# Tuning a minibinder against SdhE, one side chain at a time

The target is the bacterial FAD assembly factor SdhE: MRRYILGAHANIEKDRGLDDRRKRLLYRANHCGMKENDVLLGRFAHARLPELSEGEVDLFENIMNHSDNDLYNWLTGREPTPDFVDSPVLRQIKEFNEKS

The starting design is an 83-residue minibinder: SLKDEIKEIKELIEELKELAKKNRETLKELKNAKPEELGKKLKKIGMKDPKYIEALKNFLKATDSYIKGLEEEYKEKKEELNQ

Predicted structure:
């Protein structure tokens, strides 16, 4: 049985709770081409990837396949989000970042 | 409540189906477009270049997968409500 050890193992335990696909997506979300996107996508991925359904993970991966500049502009509202990107998962990411 | 969850899932399914329908129509138009017309059609829908056609295809696949999972969850929760 794994117990929480304050601070030292919290991130490791979350990573171990993820399958290989979600681990790769978490890595990608924290290693975007822009530091702003690391925050916008990485914080969301850390908090939510373990609990997303497979369909939501599919949509998250689809979002991640766009350019850094497009993602920044859509997620910050500098440009309108096209219909082929504007899914409930994208709106979750926007809402997550507006509350933090 | 379980009834509220069922309502929310149904509404999400309906939203995703409408989004998929709209994007399938867009994909059909782009696939049928002549090369000289493609740029204008892409600009009209907010796509910057043809590489986004593959992104649209992948978006539809992901949306269909999500709908299938939600429909399964909907059936399970309706069955739970009847118990």
């Amino acid at each position: 049985m794994r117990r929480y050890i304050l601070g030292a193992h919290a991130n490791i335990e979350k990573d171990r709770g993820l399958d290989d696909r979600r681990k790769r997506l978490l890595y990608r979300a924290n290693h975007c081409g822009m530091k702003e996107n690391d925050v916008l996508l990485g914080r969301f991925a850390h908090a939510r990837l373990p609990e997303l359904s497979e369909g939501e993970v599919d949509l998250f991966e689809n979002i991640m396949n766009h350019s850094d500049n497009d993602l920044y502009n859509w997620l910050t509202g500098r440009e309108p989000t096209p219909d082929f990107v504007d899914s409930p998962v994208l709106r979750q990411i926007k809402e997550f970042n507006e509350k933090s | 409540s379980l009834k509220d969850e069922i309502k929310e899932i149904k509404e999400l399914i309906e939203e995703l189906k409408e989004l998929a329908k709209k994007n399938r129509e867009t994909l059909k138009e782009l696939k049928n477009a002549k090369p000289e017309e493609l740029g204008k059609k892409l600009k009209k829908i907010g796509m910057k270049d043809p590489k986004y056609i593959e992104a649209l295809k992948n978006f539809l696949k992901a949306t269909d997968s999500y709908i299938k999972g939600l429909e399964e969850e909907y059936k399970e929760k309706k069955e739970e409500l009847n118990q």

The site centers on an SdhE loop running from P82 to S87, where hydrophobic F84 and V85 lie between acidic D83 and D86. Neighboring helices contribute P88, R91 and several residues between G55 and D70. The binder meets this surface with helix 1, helix 3 and the loop leading into helix 3.

Every structure and outcome here is a prediction, with no binding experiment behind it. Each candidate makes one replacement in the parent sequence, the best design so far, and is compared with it.

## Around the target's D83 and F84

M47E, in the binder's loop, ranks lower than the parent sequence. Methionine rests against the target's F84, while the glutamate variant cannot be placed with confidence. A carboxylate is probably a poor substitute for a greasy side chain beside that ring.

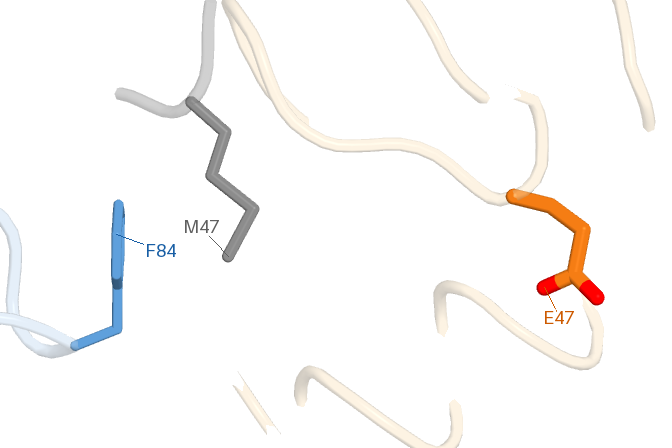
M47E beside the target's F84, with the old side chain in gray, the new one in orange and the target's residues in blue. Dashes in these pictures mark polar contacts in a single prediction; a bond that most other predictions lack is treated as absent in the text.

N23Y, on helix 1, underperforms badly in silico. Asparagine hydrogen bonds to the backbone of the target's D83 and nestles against D83 and F84. Tyrosine yields no reliable complex, perhaps because its ring is too large for so close an approach.

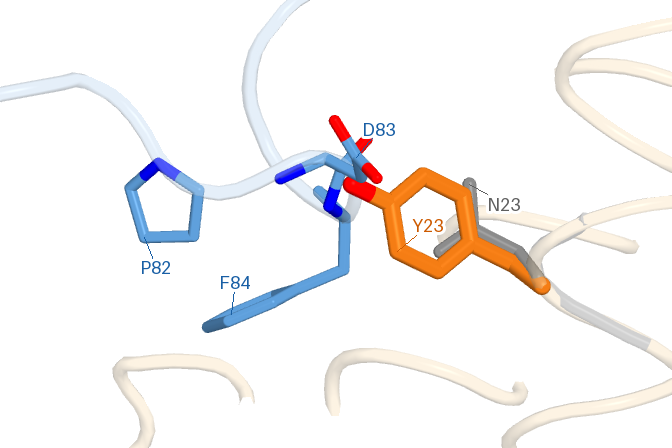
N23Y laid onto the parent's pose, with the target's P82, D83 and F84.

K48N, in the binder's loop, is predicted to be deleterious. Lysine forms salt bridges with the target's D70 and E79, which a short, neutral amide cannot do. The variant's placement is uncertain, however, so lost charge pairing is only a tentative explanation.

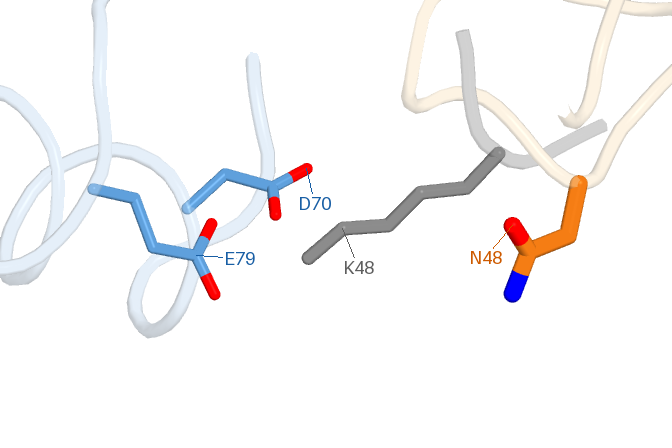
K48N laid onto the parent's pose, with the target's D70 and E79.

## Helix 3 and the loop before it

F59L, on helix 3, ranks far lower. Phenylalanine spans the target's L59 and N62 on a helix and F84, V85 and S87 in the loop. With leucine, no convincing pose emerges, suggesting that a branched aliphatic side chain cannot stand in for a flat ring here.

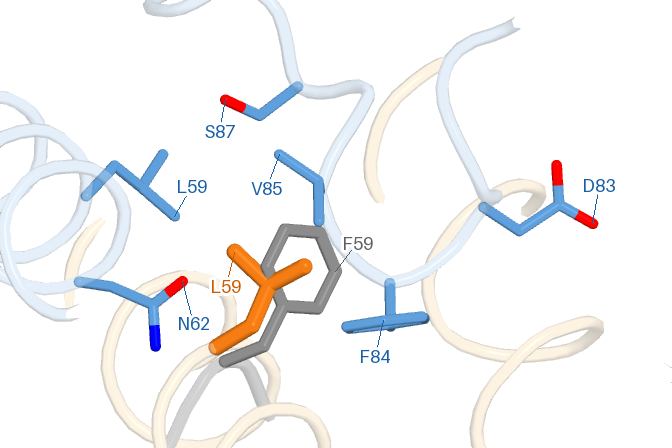
F59L laid onto the parent's pose, with the target's L59, N62, F84, V85 and S87.

M47R makes the design much less likely to bind, by the model. Methionine's contact with the target's F84 again gives way to an uncertain pose. Since both charges fare poorly, the position probably needs nonpolar character.

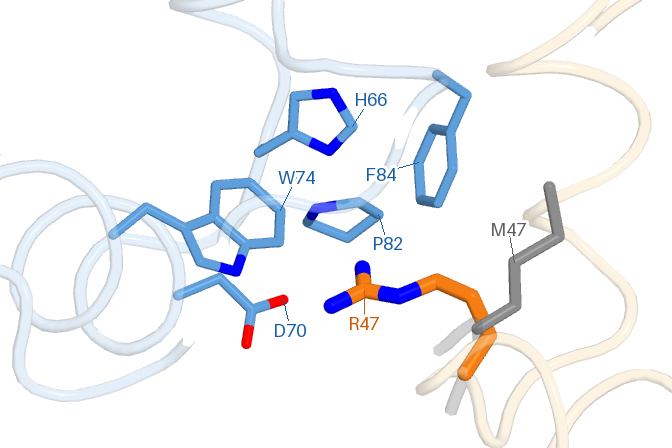
M47R laid onto the parent's pose, with the target's H66, D70, W74, P82 and F84.

G46M, next door in the binder's loop, underperforms in silico. Glycine only grazes the target's P82, and the variant has no dependable pose, so contacts explain little. The loop may rely on glycine's backbone flexibility.

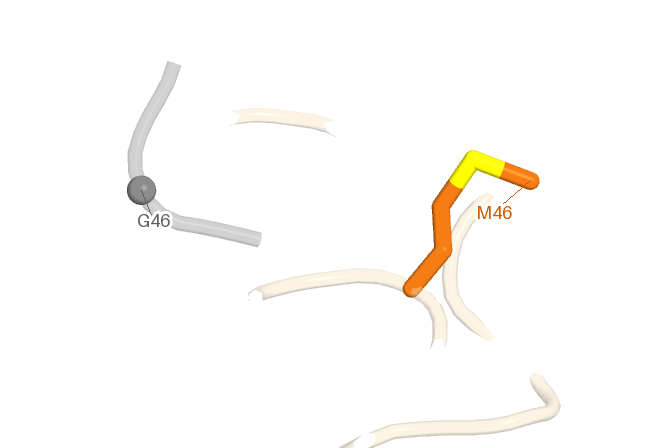
G46M laid onto the parent's pose, with no target residue close enough to draw.

A62E, on helix 3, is predicted to be strongly deleterious. Alanine sits against the target's D58 and L59, whereas the variant cannot be docked confidently. Glutamate plausibly crowds this spot and repels D58. The starting design is still the parent sequence.

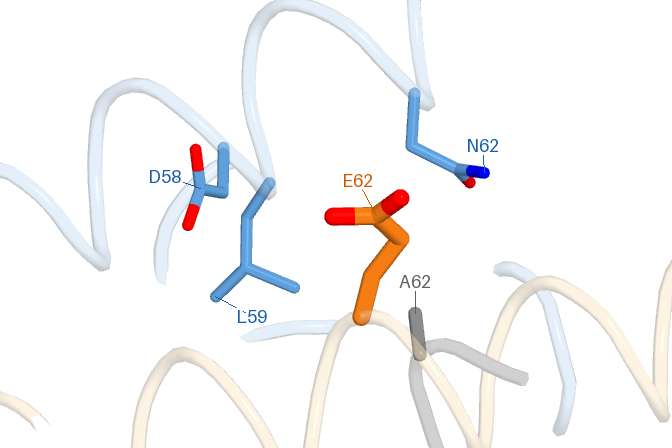
A62E with the target's D58, L59 and N62.

## Along the target's loop to P88

L16S, on helix 1, outperforms the parent sequence in silico and takes its place. Leucine leans on the target's P88, which serine hardly reaches. Meanwhile, the binder's Y66 gains contact with P88 and loses its hydrogen bond to the target's E56. The smaller residue may let the binder settle differently.

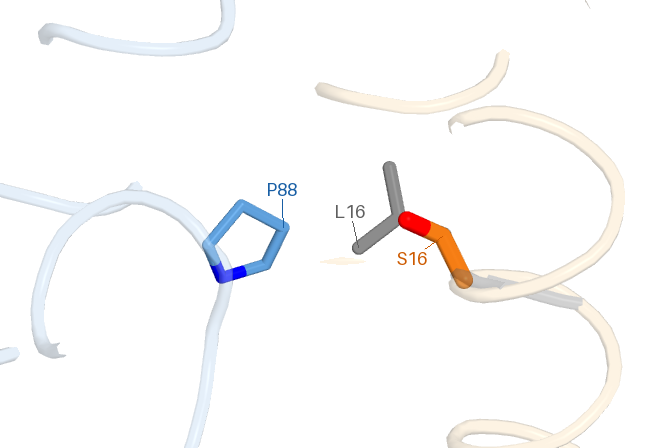
L16S near the target's P88, with the old binder laid onto the new pose.

F59H ranks higher and is carried forward. In this parent, phenylalanine touches the target's F84, V85 and S87. Histidine keeps the F84 and V85 contacts and adds a hydrogen bond to the D86 backbone. The binder's L19 also reaches D86, while its N23 loses touch with F84. Histidine seems to suit the loop by offering both a flat ring and polar atoms, neither of which leucine has in its side chain.

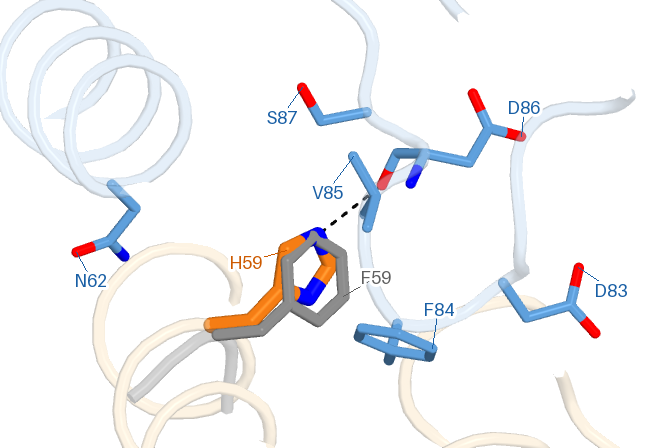
F59H with the target's N62 and loop residues D83 through S87.

L19N, on helix 1, is predicted to be beneficial and joins the parent sequence. Leucine lies against the target's D83 and D86, whereas asparagine hydrogen bonds to the D83 backbone. The binder's H59 gains bonds to the D83 and F84 backbone, and its K48 regains the salt bridge with the target's E79. A small amide probably matches this polar patch better than a hydrocarbon does.

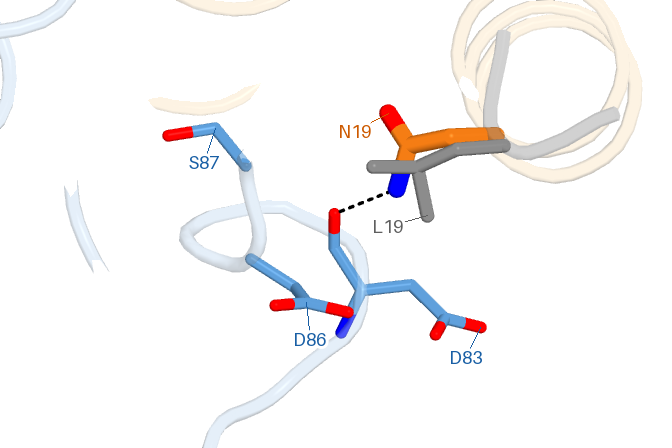
L19N with the target's D83, D86 and S87.

## Helix 1 and the polar contacts

D4E, near the binder's N terminus, ranks about level and is not kept. Neither acid holds a steady contact with the target. The bond from the binder's H59 to the target's D83 backbone disappears, at no evident cost.

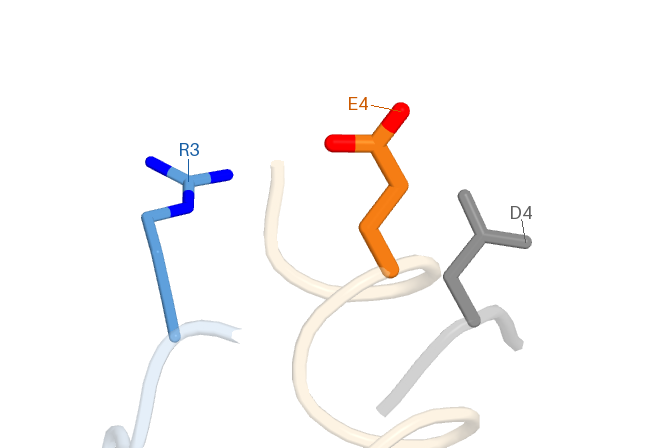
D4E with the target's R3.

H59Y underperforms in silico. Tyrosine still touches the target's F84 and V85, adds packing against D86 and bonds to the D83 and D86 backbone. It lacks histidine's bond to the F84 backbone, though, and the binder's N19 loses its bond to D83. The longer ring may disturb the spacing of this network.

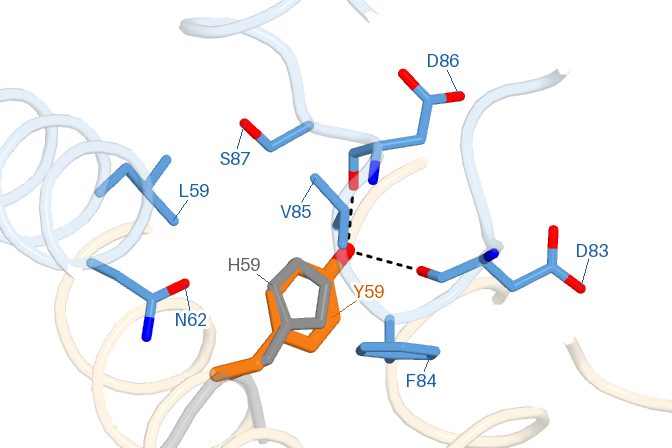
H59Y with the target's L59, N62 and D83 through S87.

With N23M, the design ranks far lower. Asparagine's packing and backbone bond at the target's D83 vanish, and methionine finds no lasting contact. The binder's N19 and H59 also lose their bonds to D83, and its N58 loses a backbone hydrogen bond with the target's N62. Together with N23Y, this suggests that the small amide anchors its neighbors.

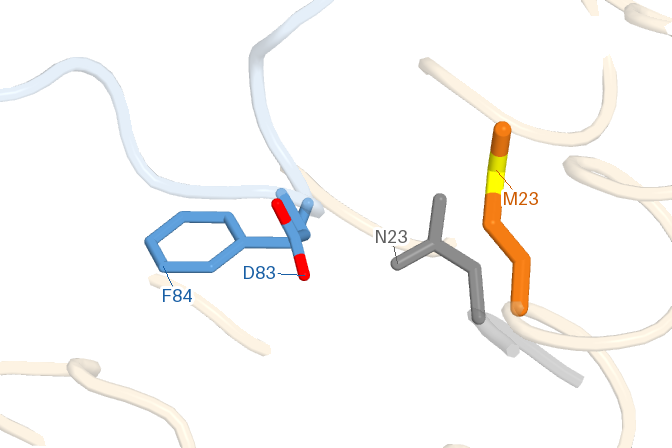
N23M with the target's D83 and F84.

K48G is predicted to be neutral, so lysine stays. Glycine gives up the salt bridges to the target's D70 and E79 and makes no stable contact of its own. Those bridges look dispensable in this parent. The earlier K48N result may therefore reflect a different background or asparagine's effect on the loop.

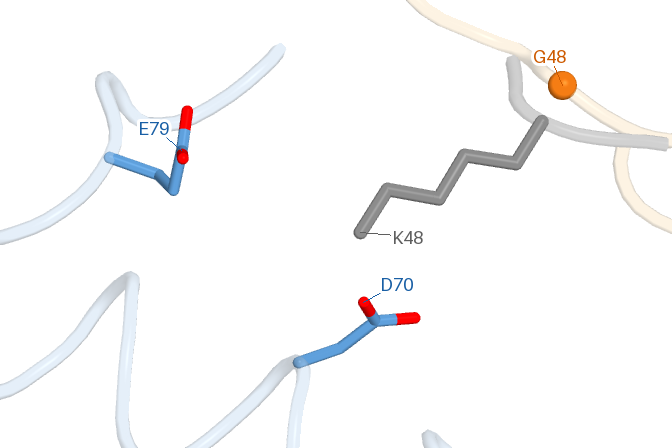
K48G with the target's D70 and E79.

N19Q leaves the design less likely to bind, by the model. Glutamine keeps the bond to the target's D83 backbone and adds one to that of D86. Elsewhere in the binder, N23 loses its packing against D83, H59 its bond to D83, and N58 its bond with the target's N62. The extra methylene may buy one bond at the expense of the surrounding fit.

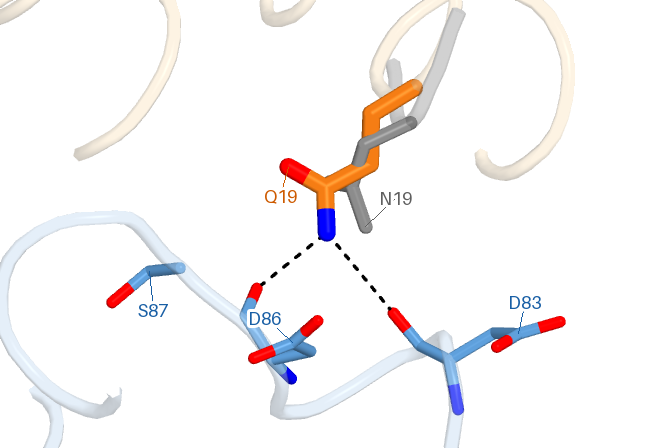
N19Q with the target's D83, D86 and S87.

## The rim of the interface

I45Y, on helix 2, ranks higher, and this candidate becomes the parent sequence. Both side chains merely brush the target's P82 and F84. The binder's N23, Y52 and A62 gain packing against the target's F84, D70 and N62, respectively. Its K48 loses the E79 salt bridge, N58 the N62 bond, and H59 the D83 bond. The benefit may be indirect, as the contacts at position 45 do not explain it.

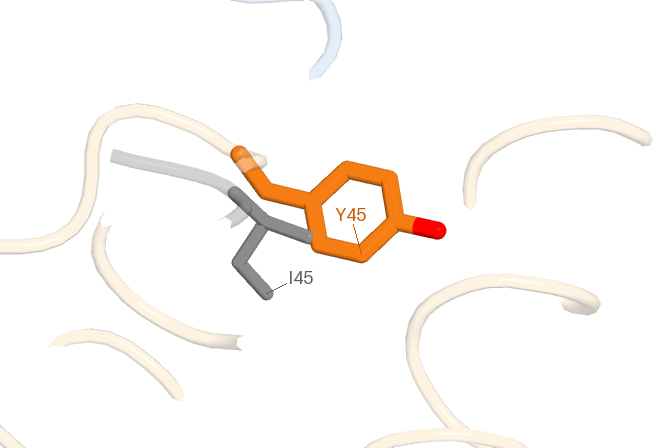
I45Y, with no target residue close enough to draw.

K22M, on helix 1, leaves the ranking essentially unchanged and is set aside. Lysine forms a salt bridge with the target's D83 in the starting design, but in this parent it only skims that residue, as does methionine. There is apparently little to lose.

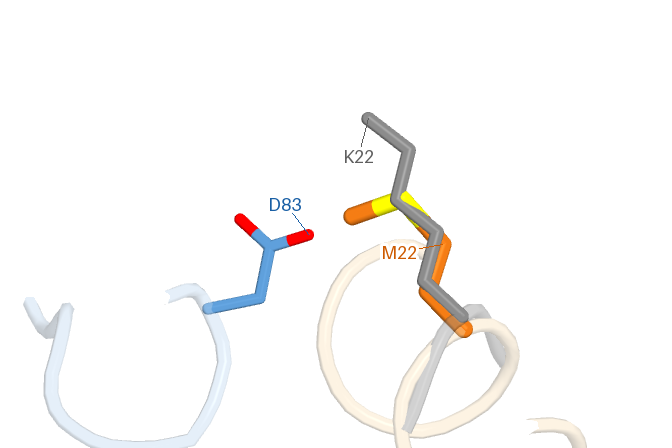
K22M with the target's D83.

E11R, also on helix 1, performs on a par with the parent sequence in silico and is not adopted. Neither residue engages the target consistently, which probably explains why the charge reversal is tolerated.

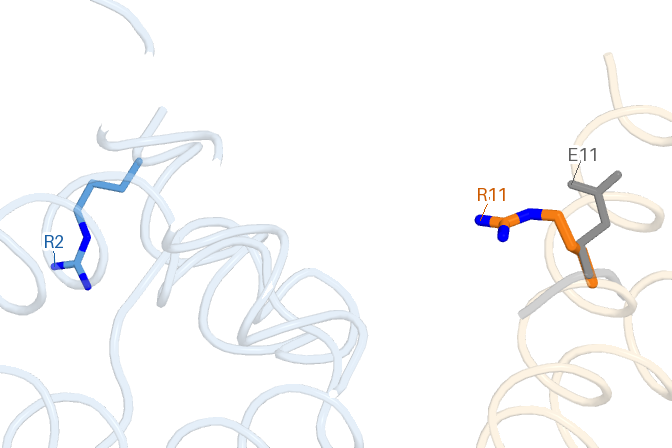
E11R with the target's R2.

## The whole interface

The best design overall carries L16S/L19N/I45Y/F59H and ranks far above the start, with a confidently predicted interface.

Its sequence is: SLKDEIKEIKELIEESKENAKKNRETLKELKNAKPEELGKKLKKYGMKDPKYIEALKNHLKATDSYIKGLEEEYKEKKEELNQ

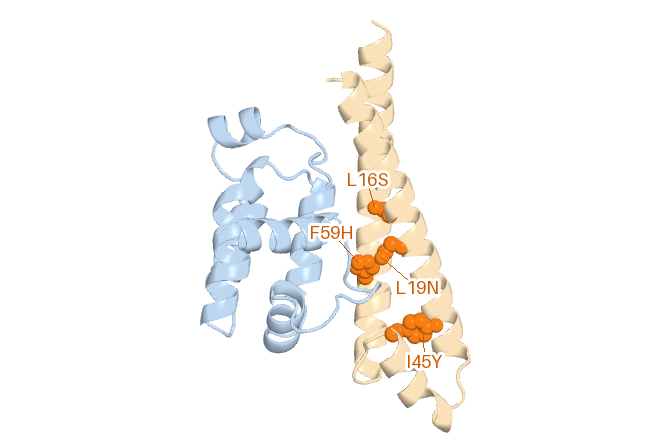
The final complex, with the target in pale blue, the binder in pale orange and side chains that differ from the start as orange spheres.

The predictions favor a binder that covers SdhE's F84 while hydrogen bonding to the backbone around it. The binder's M47, Y52, A55 and L56 supply the cover. Short amides at 19 and 23 reach the D83 backbone, and histidine at 59 combines ring packing with bonds to the F84 and D86 backbone.

Around that center, the model prefers serine to leucine at binder position 16 and tyrosine to isoleucine at 45, with glycine and alanine retained at 46 and 62. The binder's L12 and Y66 rest on the target's P88, and its E15, Y52 and S65 make polar contacts with R91, D70 and D58, respectively, though no candidate tests these positions. The replacements tried at 4, 11 and 22 matter little, and the salt bridges from 48 appear optional once the backbone bonds are in place.

The predictions argue against charge at 47, a larger acidic residue at 62, methionine at 46, asparagine at 48, bulk at 23, a longer amide at 19, and leucine or tyrosine in place of histidine at 59. Against this loop, they favor polar side chains just long enough to reach the backbone without displacing their neighbors.